Scientist: We need both sequences first. The target is an HMA domain-containing protein from Actinomycetes, and the sequence may be one domain of it.
Target: MAENIDRTTVLKVSGLTCSNCVRHVSEELEEVEGVKNVSVILNKGGVSDVMVVSDVHLDDQALADAVDEAGNYTLEAIERDE
The binder is an antibody Fv, a VH paired with a VL.
Starting design: VH: QVQLQESGPGLVKPSETLSLTCTVSGGSFSISVYPWGWIRQPPGKGLEWIGSIDDDGTTYYNPSLKSRVTISVDTSKNQFSLKMNSMTAADTAVYYCARGLELIIFSPPKYYSVIFIYWGQGTLVTVSS VL: QSALTQPPSVSGAPGQRVAISCTGSSAINIDYSAIHWYQQLPRTAPKLLIYGYIIRHSGVPDRFSGSQSGTSASLVITGLQPEDEADYFCQSYDHDAKATVFGTGTKVTVL

Folding the sequences together gives this model.
């Protein structure tokens, strides 16, 4: 059941090395149902923070699938404010 | 541990040019890795972003200051600098340099900004005759 | 004028909960997923506290947390301590001005 309360899910993603990597990940995540906004704090060569804003709970597998579709990146963790 | 230190004159006369330098030590200084910025704070007031230089050398300036501000880099000296022309009493403030990380948003509208992680101790610049 | 408005001050006794709001002005649309928070202890430089609205910077106690709703964000301090007495600033990006913007600042007083 969809809820009208904004929440942020933070994906810890390794393998992001440039602005094209950021674009690919952002585009795939924006296609996940319920996603309003995607922001990235890029840490080249390490673990970057990918912040996903939604008004519904985002399924772990849907997030993992989106990261996989974006490229050869690793989803290290999902952190939630829920 | 990276350390930043501002240096420059503490007193500037009205209409003159402020020139400040931020010297970076104790860590990686490559401009091609990290964004850098200048922020100021008038005594007893809030923070005002002056400008930033990102890891590809592109500069970004506060629109209200852009006409009189220049940020530049000297990688051979591990320094980056601020020049601000036409100083007035309203420019009296503590000036900070800082190192950050880029925040990138590709959703429309696209934008990015800098999150400032390491700050210098700040240097007071007074504009007075 | 700042595009991000904060209450000028909040106060609480040790152990209490305080919250600081950060609200974008109606004249400027601001992406709230980019809200960041800085703590400035007296006579010191600001320190990054929370970024990406909920991510605590290294070494920040878990009694500090961030939240976001619509055009507003909040910094929450639970278990308020005397050392939390400081100024707190939010930061975001003003897309129309293409500029980094800091909030007006909030002084937290511990009673």
């Amino acid at each position: 059941m969809a809820e009208n309360i904004d929440r942020t899910t933070v994906l810890k993603v390794s393998g992001l090395t440039c602005s094209n990597c950021v674009r690919h990940v952002s585009e795939e995540l924006e296609e996940v149902e319920g996603v309003k906004n995607v922001s990235v704090i890029l840490n080249k060569g390490g673990v970057s923070d990918v912040m996903v804003v939604s008004d519904v709970h985002l399924d772990d597998q849907a997030l993992a699938d989106a990261v996989d579709e974006a490229g050869n990146y690793t989803l290290e963790a999902i952190e939630r404010d829920e | 541990q990276v350390q930043l230190q501002e240096s420059g004159p503490g007193l500037v006369k009205p209409s003159e040019t402020l020139s400040l330098t931020c010297t970076v030590s104790g860590g990686s200084f490559s401009i091609s890795v990290y964004p850098w910025g200048w922020i100021r704070q008038p005594p007893g007031k809030g923070l005002e972003w002056i400008g930033s230089i990102d890891d590809d050398g592109t500069t970004y300036y506060n629109p209200s200051l852009k006409s009189r501000v220049t940020i530049s880099v000297d990688t051979s000296k591990n320094q980056f600098s601020l020049k601000m022309n036409s100083m007035t009493a309203a420019d009296t403030a503590v000036y900070y340099c800082a190192r950050g990380l880029e925040l990138i948003i590709f959703s429309p509208p696209k934008y990015y900004s800098v999150i400032f992680i390491y700050w210098g101790q700040g240097t007071l610049v007074t504009v007075s005759s | 004028q700042s595009a991000l408005t904060q209450p000028p001050s909040v106060s609480g006794a040790p152990g209490q909960r305080v919250a600081i709001s950060c609200t974008g002005s109606s004249a400027i649309n601001i992406d709230y997923s980019a809200i960041h928070w800085y703590q400035q202890l007296p006579r010191t430089a600001p320190k990054l506290l929370i970024y990406g609205y909920i991510i605590r910077h290294s070494g920040v106690p878990d009694r500090f947390s961030g939240s976001q709703s619509g055009t507003s964000a909040s910094l929450v301090i639970t278990g308020l301590q005397p050392e939390d007495e400081a100024d707190y600033f939010c930061q975001s990006y003003d897309h129309d001005a293409k500029a980094t913007v800091f909030g007006t600042g909030t002084k937290v007083t511990v009673l």

Colleague: Residue numbers run sequentially along each chain, so they are not standard antibody numbering. And no binding has been measured here: the structures and the effects of every swap are all computed.

Scientist: Where does the starting design sit?

Colleague: On one face of the target, made of strand residues such as Thr8, Val10, Ser39, Val40, Ile41, Asp49 and Met51, helix residues including Val22, Arg23, Ser26 and Glu30, and the loop residues Leu42 and Lys44. The long CDR-H3 of VH does most of the modelled work. Its Leu101, Leu103 and Ile115 lie against target Ile41, and Ile104 reaches Val22 and Leu42. VH Asp55, in CDR-H2, forms a salt bridge with target Lys44. From VL, Tyr51, Tyr53, Ile54 and Ile55 cover the strands around Thr8, Val10 and Asp49.

Scientist: Take VH F106E, in CDR-H3. Phe106 rests against target Ser19, Val22 and Arg23. Is the design a better binder, a worse one, or equivalent?

Colleague: A better binder, by a large predicted margin, so it becomes the template. Glu106 still contacts Val22 and Arg23 but leaves Ser19. The likely reason is charge: an acid suits a neighbouring arginine better than a phenyl ring does.

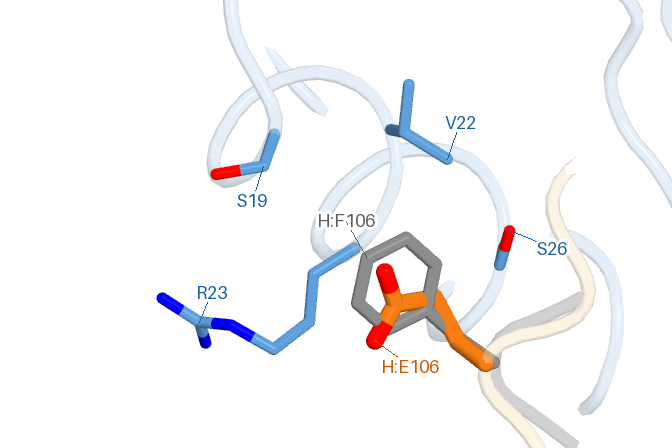
Close-up of VH F106E with target residues Ser19, Val22, Arg23 and Ser26; the old side chain is gray, the new one orange and the target's residues blue. Each close-up shows one of several predicted models, with close polar atoms joined by dashes; only those that persist from model to model count as bonds in the text.

Scientist: Now VL D31E, in CDR-L1. Asp31 makes only slight contact with target Asn37. How would you characterise the binding outcome?

Colleague: Impaired binding is predicted, and severely, so the template stays. Glu31 gains a salt bridge with target Lys36 and a hydrogen bond from its backbone to Asn37, but it also comes close to target Asp6. Repulsion between those two acids may outweigh the gains.

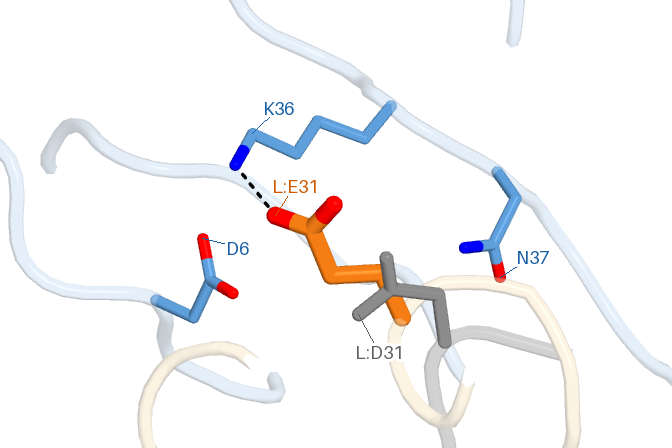
Close-up of VL D31E with target residues Asp6, Lys36 and Asn37.

Scientist: Next is VH I104Y, in the middle of CDR-H3. Ile104 packs against target Val22 and Leu42, and its backbone pairs with that of Val40. Claim: this design and the template bind the target about equally. True or false?

Colleague: False; the design is predicted to bind worse, and the template is kept. Tyr104 holds every one of those contacts and adds Ser19. So lost contacts don't explain the result; perhaps the larger, more polar side chain is simply less at home beside Val22 and Leu42.

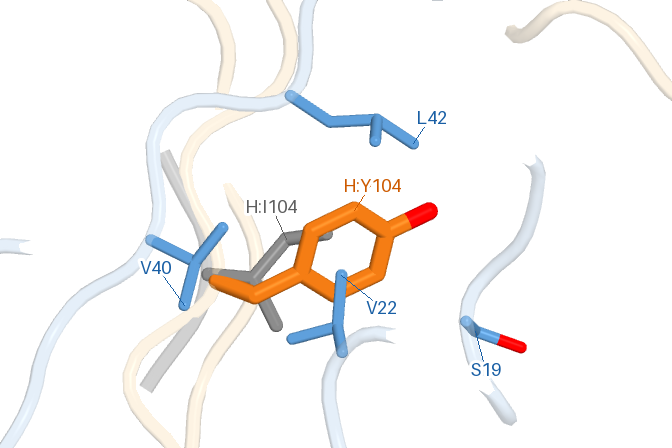
Close-up of VH I104Y with target residues Ser19, Val22, Val40 and Leu42.

Scientist: Back to position 106 with VH E106Q. In the template, Glu106 touches target Val22 and Arg23. Better, worse or equivalent?

Colleague: A worse binder, according to the prediction, and the template doesn't change. Gln106 sits against Ser26 instead. Glutamine is close to glutamate in size but has no charge, which suggests that the negative charge near Arg23 matters.

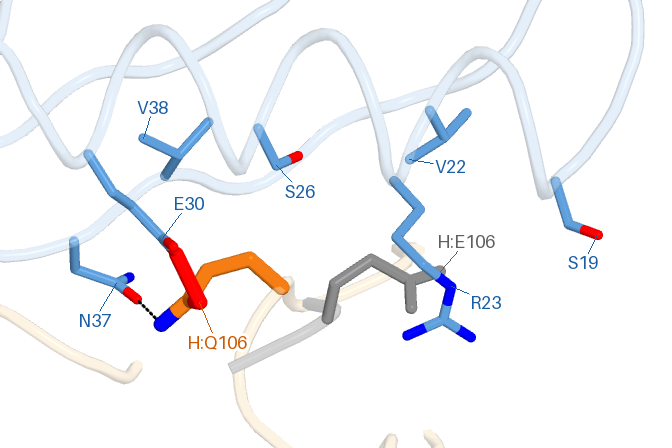
Close-up of VH E106Q with target residues Ser19, Val22, Arg23, Ser26, Glu30, Asn37 and Val38.

Scientist: Three swaps together: VH Y34K + VH L101T + VL Y32R. Tyr34, in CDR-H1, hydrogen-bonds to target Asn43. Leu101, in CDR-H3, packs on Ile41 and Asn43. Tyr32, in CDR-L1, has no lasting contact with the target. What is the binding outcome?

Colleague: Strongly impaired binding is predicted, so the template stands. The model doesn't place the new side chains reliably, so their contacts can't be read. Losing leucine's greasy surface beside Ile41 may contribute, but nothing here separates the three swaps.

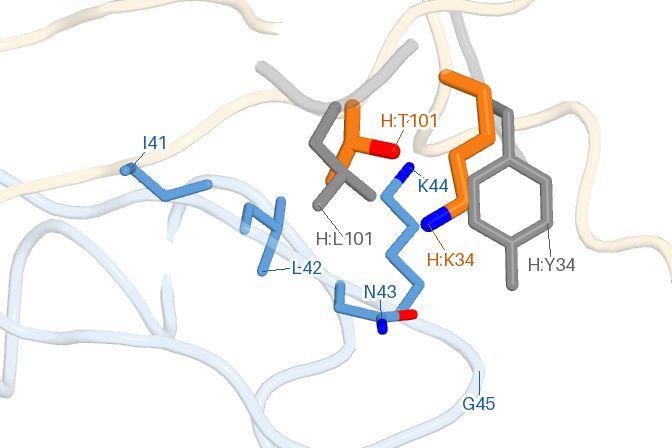
Close-up of VH Y34K and L101T, with the variant laid onto the earlier design's pose and target residues Ile41, Leu42, Asn43, Lys44 and Gly45 drawn.

Scientist: Another trio: VH L101F + VH I104V + VL I55Q. Leu101 packs on target Ile41 and Asn43. Ile104 covers Val22 and Leu42 and pairs through its backbone with Val40. Ile55, in CDR-L2, lies on Val10 and Asp49. Claim: the design and the template bind about equally. True or false?

Colleague: False; weaker binding is predicted, and the template remains. Phe101 keeps both its contacts, Val104 loses Leu42 but keeps the other two, and Gln55 trades its packing for a hydrogen bond to Thr8. The whole pose shifts as well: VH Glu102 gains a salt bridge with Lys44 and VH Arg99 a hydrogen bond to Asn43, while VL Tyr51 loses its hydrogen bond to Asp49. Reduced hydrophobic packing may be part of it, but no single swap can be blamed.

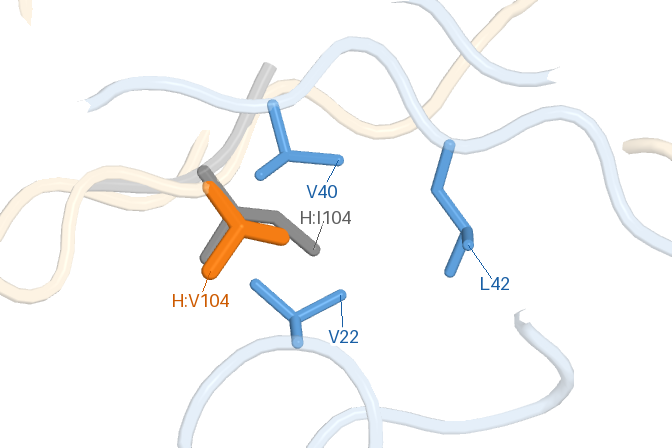
Close-up of VH I104V with target residues Val22, Val40 and Leu42.

Scientist: VH E106Y, then. Glu106 still touches target Val22 and Arg23. Better binder, worse binder, or equivalent?

Colleague: Worse, the model predicts, and the template is unchanged. Tyr106 contacts Arg23, Ser26 and Glu27, with a hydrogen bond to Glu27. Even with that richer set it lacks the acid's charge beside Arg23, which fits the glutamine result.

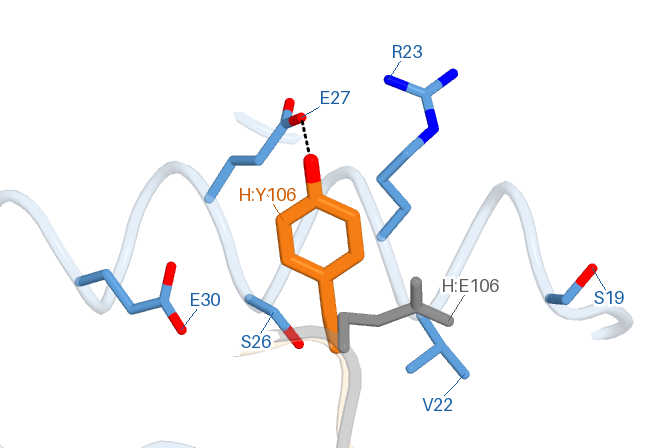
Close-up of VH E106Y with target residues Ser19, Val22, Arg23, Ser26, Glu27 and Glu30.

Scientist: Now VH V33D + VH I105T + VL Y32L. Val33, in CDR-H1, makes slight contact with target Lys44 and Gly45. Ile105, in CDR-H3, packs on Ser39. Tyr32, in CDR-L1, has no lasting contact. Characterise the outcome.

Colleague: Improved binding is predicted, and all three swaps carry forward into a new template. Thr105 now hydrogen-bonds to Ser39, Asp33 stays lightly in touch with Lys44, and Leu32 still reaches nothing. Glu106 moves off Val22. An acid near Lys44 is a sensible charge match, but the gain belongs to the trio, not to any one member.

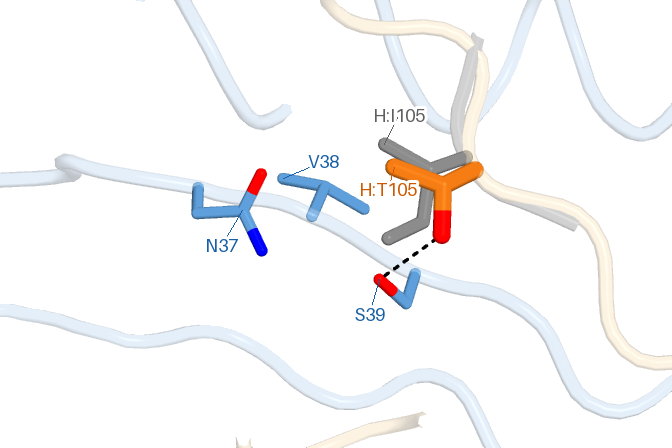
Close-up of VH I105T with target residues Asn37, Val38 and Ser39.

Scientist: In this new template, VH Glu106 rests on target Arg23 and Ser26. Try E106Q again. Claim: the design and the template bind about equally. True or false?

Colleague: False; it is again predicted to bind worse, and the template holds. Gln106 touches the same two residues, though VH Thr105 loses its hydrogen bond to Ser39. With the packing kept, the missing charge remains the likeliest reason.

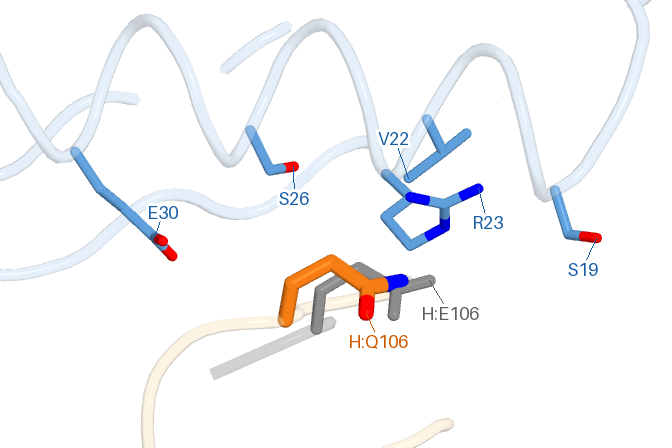
Close-up of VH E106Q in the newer template, with target residues Ser19, Val22, Arg23, Ser26 and Glu30.

Scientist: VH L103F + VH E106P + VL Y53N. Leu103 packs on target Ile41, Glu106 on Arg23 and Ser26, and Tyr53, in CDR-L2, hydrogen-bonds to Thr8. Better, worse or equivalent?

Colleague: A far worse binder, by prediction, so the template stays. The pose shifts. Phe103 leaves Ile41 for Ser39 and Met51, Pro106 touches Val22 and Ser26 but not Arg23, and Asn53 has no lasting contact. VL Tyr51 does gain packing on Met51. Losing the acid at 106 probably hurts, but the other two swaps may too.

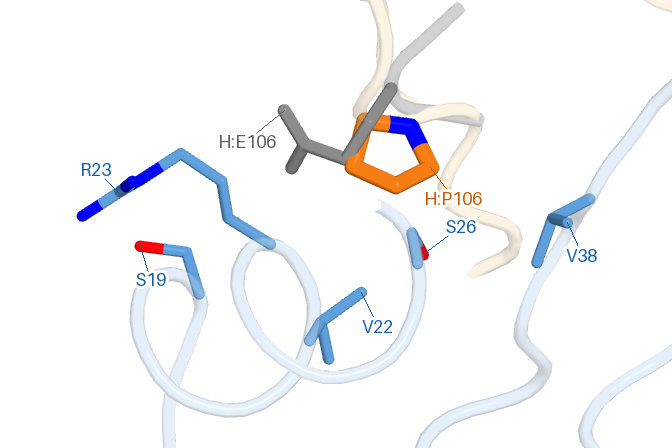
Close-up of VH E106P with target residues Ser19, Val22, Arg23, Ser26 and Val38.

Scientist: VH S107T, also in CDR-H3. Ser107 hydrogen-bonds to target Glu30. What is the outcome?

Colleague: Essentially unchanged binding is predicted, and the template is kept. Thr107 retains the hydrogen bond and adds some packing on Glu30. The two side chains share a hydroxyl group, which probably makes them interchangeable here.

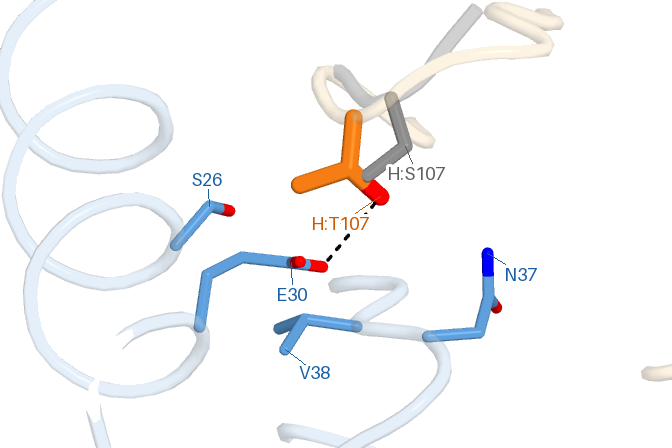
Close-up of VH S107T with target residues Ser26, Glu30, Asn37 and Val38.

Scientist: VH L103Y by itself. Leu103 packs on target Ile41. Claim: the design and the template bind about equally. True or false?

Colleague: False; the prediction is weaker binding, and the template stays. Tyr103 keeps Ile41, adds Ser39 and Met51, and hydrogen-bonds to Ser39, while Glu106 regains Val22. More contacts, yet a poorer result: the contacts don't explain it. Tyrosine's extra bulk may cost something they don't show.

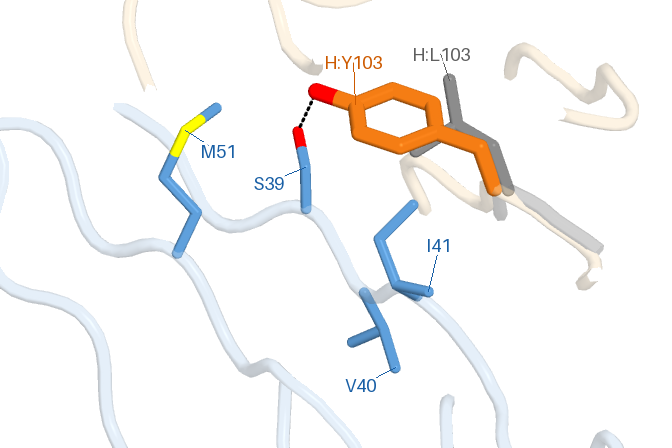
Close-up of VH L103Y with target residues Ser39, Val40, Ile41 and Met51.

Scientist: VH T105L + VL S33T + VL Y51M. Thr105 hydrogen-bonds to target Ser39. Ser33, in CDR-L1, makes slight contact with Met51. Tyr51, a framework residue, packs on Ile41 and hydrogen-bonds to Asp49. Better, worse or equivalent?

Colleague: Roughly equivalent, as predicted, so the template isn't replaced. Leu105 packs on Ser39, Thr33 hydrogen-bonds to Ser39 and packs on Met51, and Met51 of VL keeps Ile41 but loses Asp49. VH Leu103 also comes away from Ile41. Gains and losses may cancel, so this doesn't show that each swap is neutral alone.

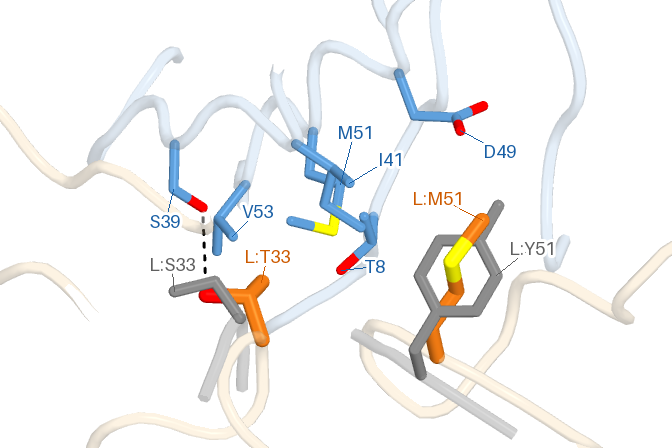
Close-up of VL Y51M and S33T with target residues Thr8, Ser39, Ile41, Asp49, Met51 and Val53.

Scientist: VH E102A, in CDR-H3. Glu102 meets target Leu42 through a backbone-to-backbone hydrogen bond. Characterise the outcome.

Colleague: Improved binding is predicted, and Ala102 enters the template. It keeps the same backbone hydrogen bond, so the listed contacts don't explain the gain. They do suggest that the glutamate side chain isn't needed.

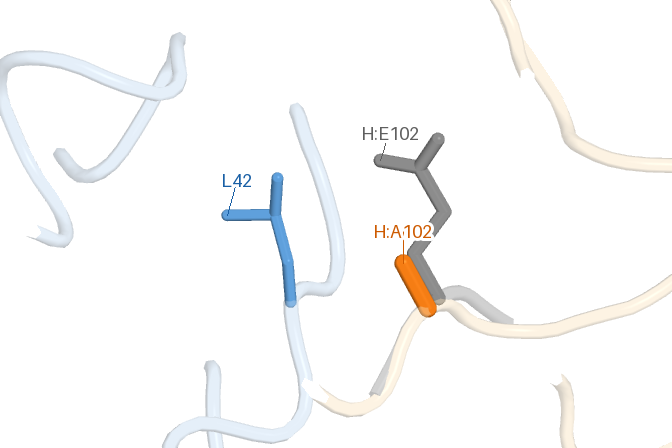
Close-up of VH E102A with target residue Leu42.

Scientist: VL D31P returns to CDR-L1, where Asp31 only lightly contacts target Asn37 and Ser39. Claim: the design and the template bind about equally. True or false?

Colleague: True, about equally, as far as the prediction can tell; the template stays. Pro31 has no lasting contact, while VL Tyr53 gains packing on Met51. Little was at stake in the aspartate's slight contacts.

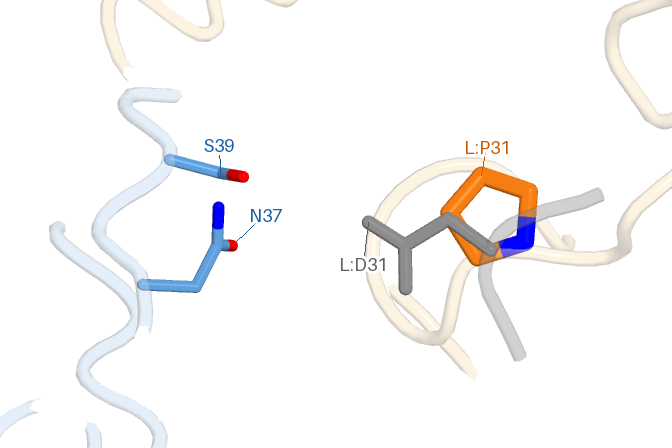
Close-up of VL D31P with target residues Asn37 and Ser39.

Scientist: VH F29G, in CDR-H1. Phe29 has no lasting contact with the target. Better, worse or equivalent?

Colleague: Equivalent, or close to it, in the prediction, and the template is retained. Gly29 touches nothing either, though VH Ile104 picks up Leu42. Being away from the interface probably explains the small effect.

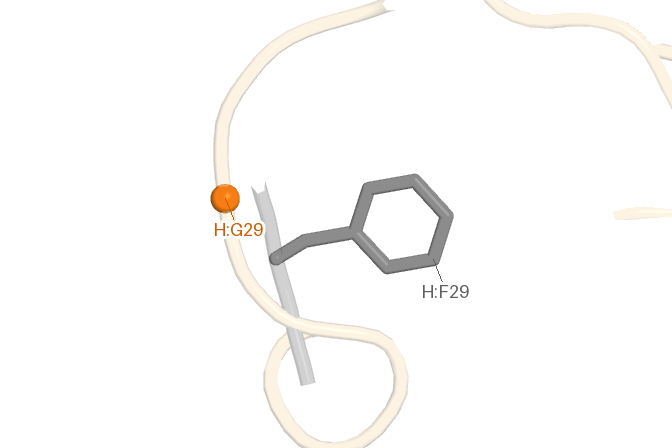
Close-up of VH F29G, with no target residue close enough to be drawn.

Scientist: And VL H57A, in CDR-L2? His57 has no lasting contact either. What is the outcome?

Colleague: Binding is predicted to be about unchanged, and the template stays. Ala57 also makes no lasting contact, and again VH Ile104 gains Leu42. The side chain seems to matter little to this interface.

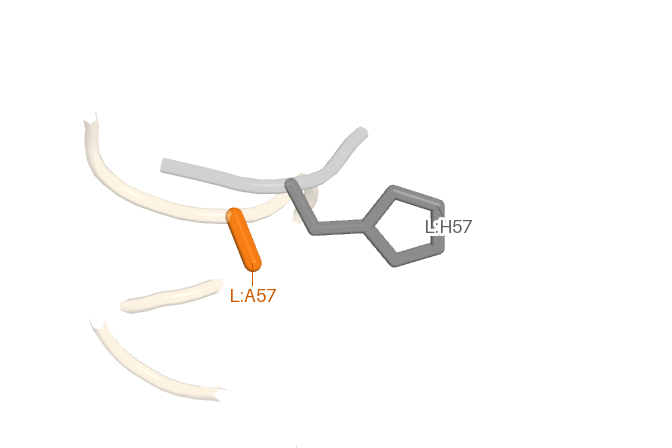
Close-up of VL H57A, with no target residue close enough to be drawn.

Scientist: Which design finishes as the best?

Colleague: The template from E102A. It carries VH V33D + I105T + F106E + E102A and VL Y32L, and is predicted to bind far better than the start.
Final design: VH: QVQLQESGPGLVKPSETLSLTCTVSGGSFSISDYPWGWIRQPPGKGLEWIGSIDDDGTTYYNPSLKSRVTISVDTSKNQFSLKMNSMTAADTAVYYCARGLALITESPPKYYSVIFIYWGQGTLVTVSS VL: QSALTQPPSVSGAPGQRVAISCTGSSAINIDLSAIHWYQQLPRTAPKLLIYGYIIRHSGVPDRFSGSQSGTSASLVITGLQPEDEADYFCQSYDHDAKATVFGTGTKVTVL

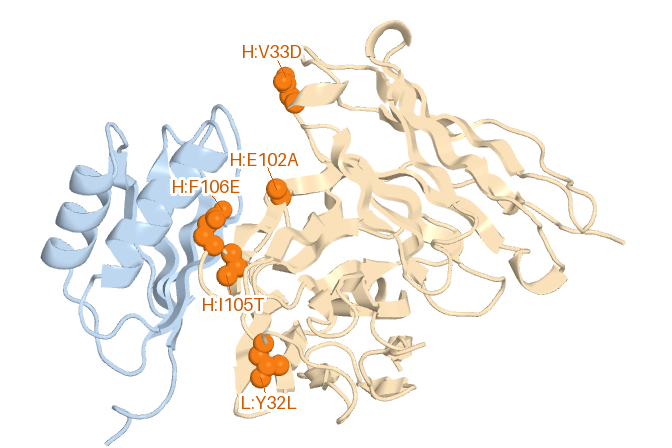
The whole final complex, with the target pale blue, the binder pale orange and the side chains that differ from the start shown as orange spheres.

Scientist: So what does this target want from a binder?

Colleague: The predictions favor an acid at VH 106, beside target Arg23. Phe, Gln and Tyr each do worse there, and Pro does worse in a mixed design. Next, they favor compact hydrophobic side chains in CDR-H3 against Ile41 and Val22: Leu at 103 and Ile at 104, since Tyr is worse at either. Leu101 looks useful too, but its replacements come only in combinations.

Scientist: And the polar positions?

Colleague: At VH 107, Ser or Thr serves, since both reach Glu30. At VH 102, Ala is favored over Glu, for reasons the contacts don't show. Thr105 is less certain: it arrives in a winning trio, yet Leu appears in a trio that comes out level. VH Asp55 pairs sensibly with Lys44, though no swap tests it.

Scientist: What about VL?

Colleague: Tyr51, Tyr53 and Ile55 cover Thr8, Val10, Ile41, Asp49 and Met51. Keeping Tyr53 and Ile55 is the cautious choice, because Asn53 and Gln55 appear only in poorer combinations; Met at 51 is part of the level trio. At VL 31, avoid Glu, which nears target Asp6, while Pro is tolerated. VH 29 and VL 57 look free to vary. Above all, don't simply count contacts: Tyr at VH 103 and 104 adds some and is still predicted to bind worse.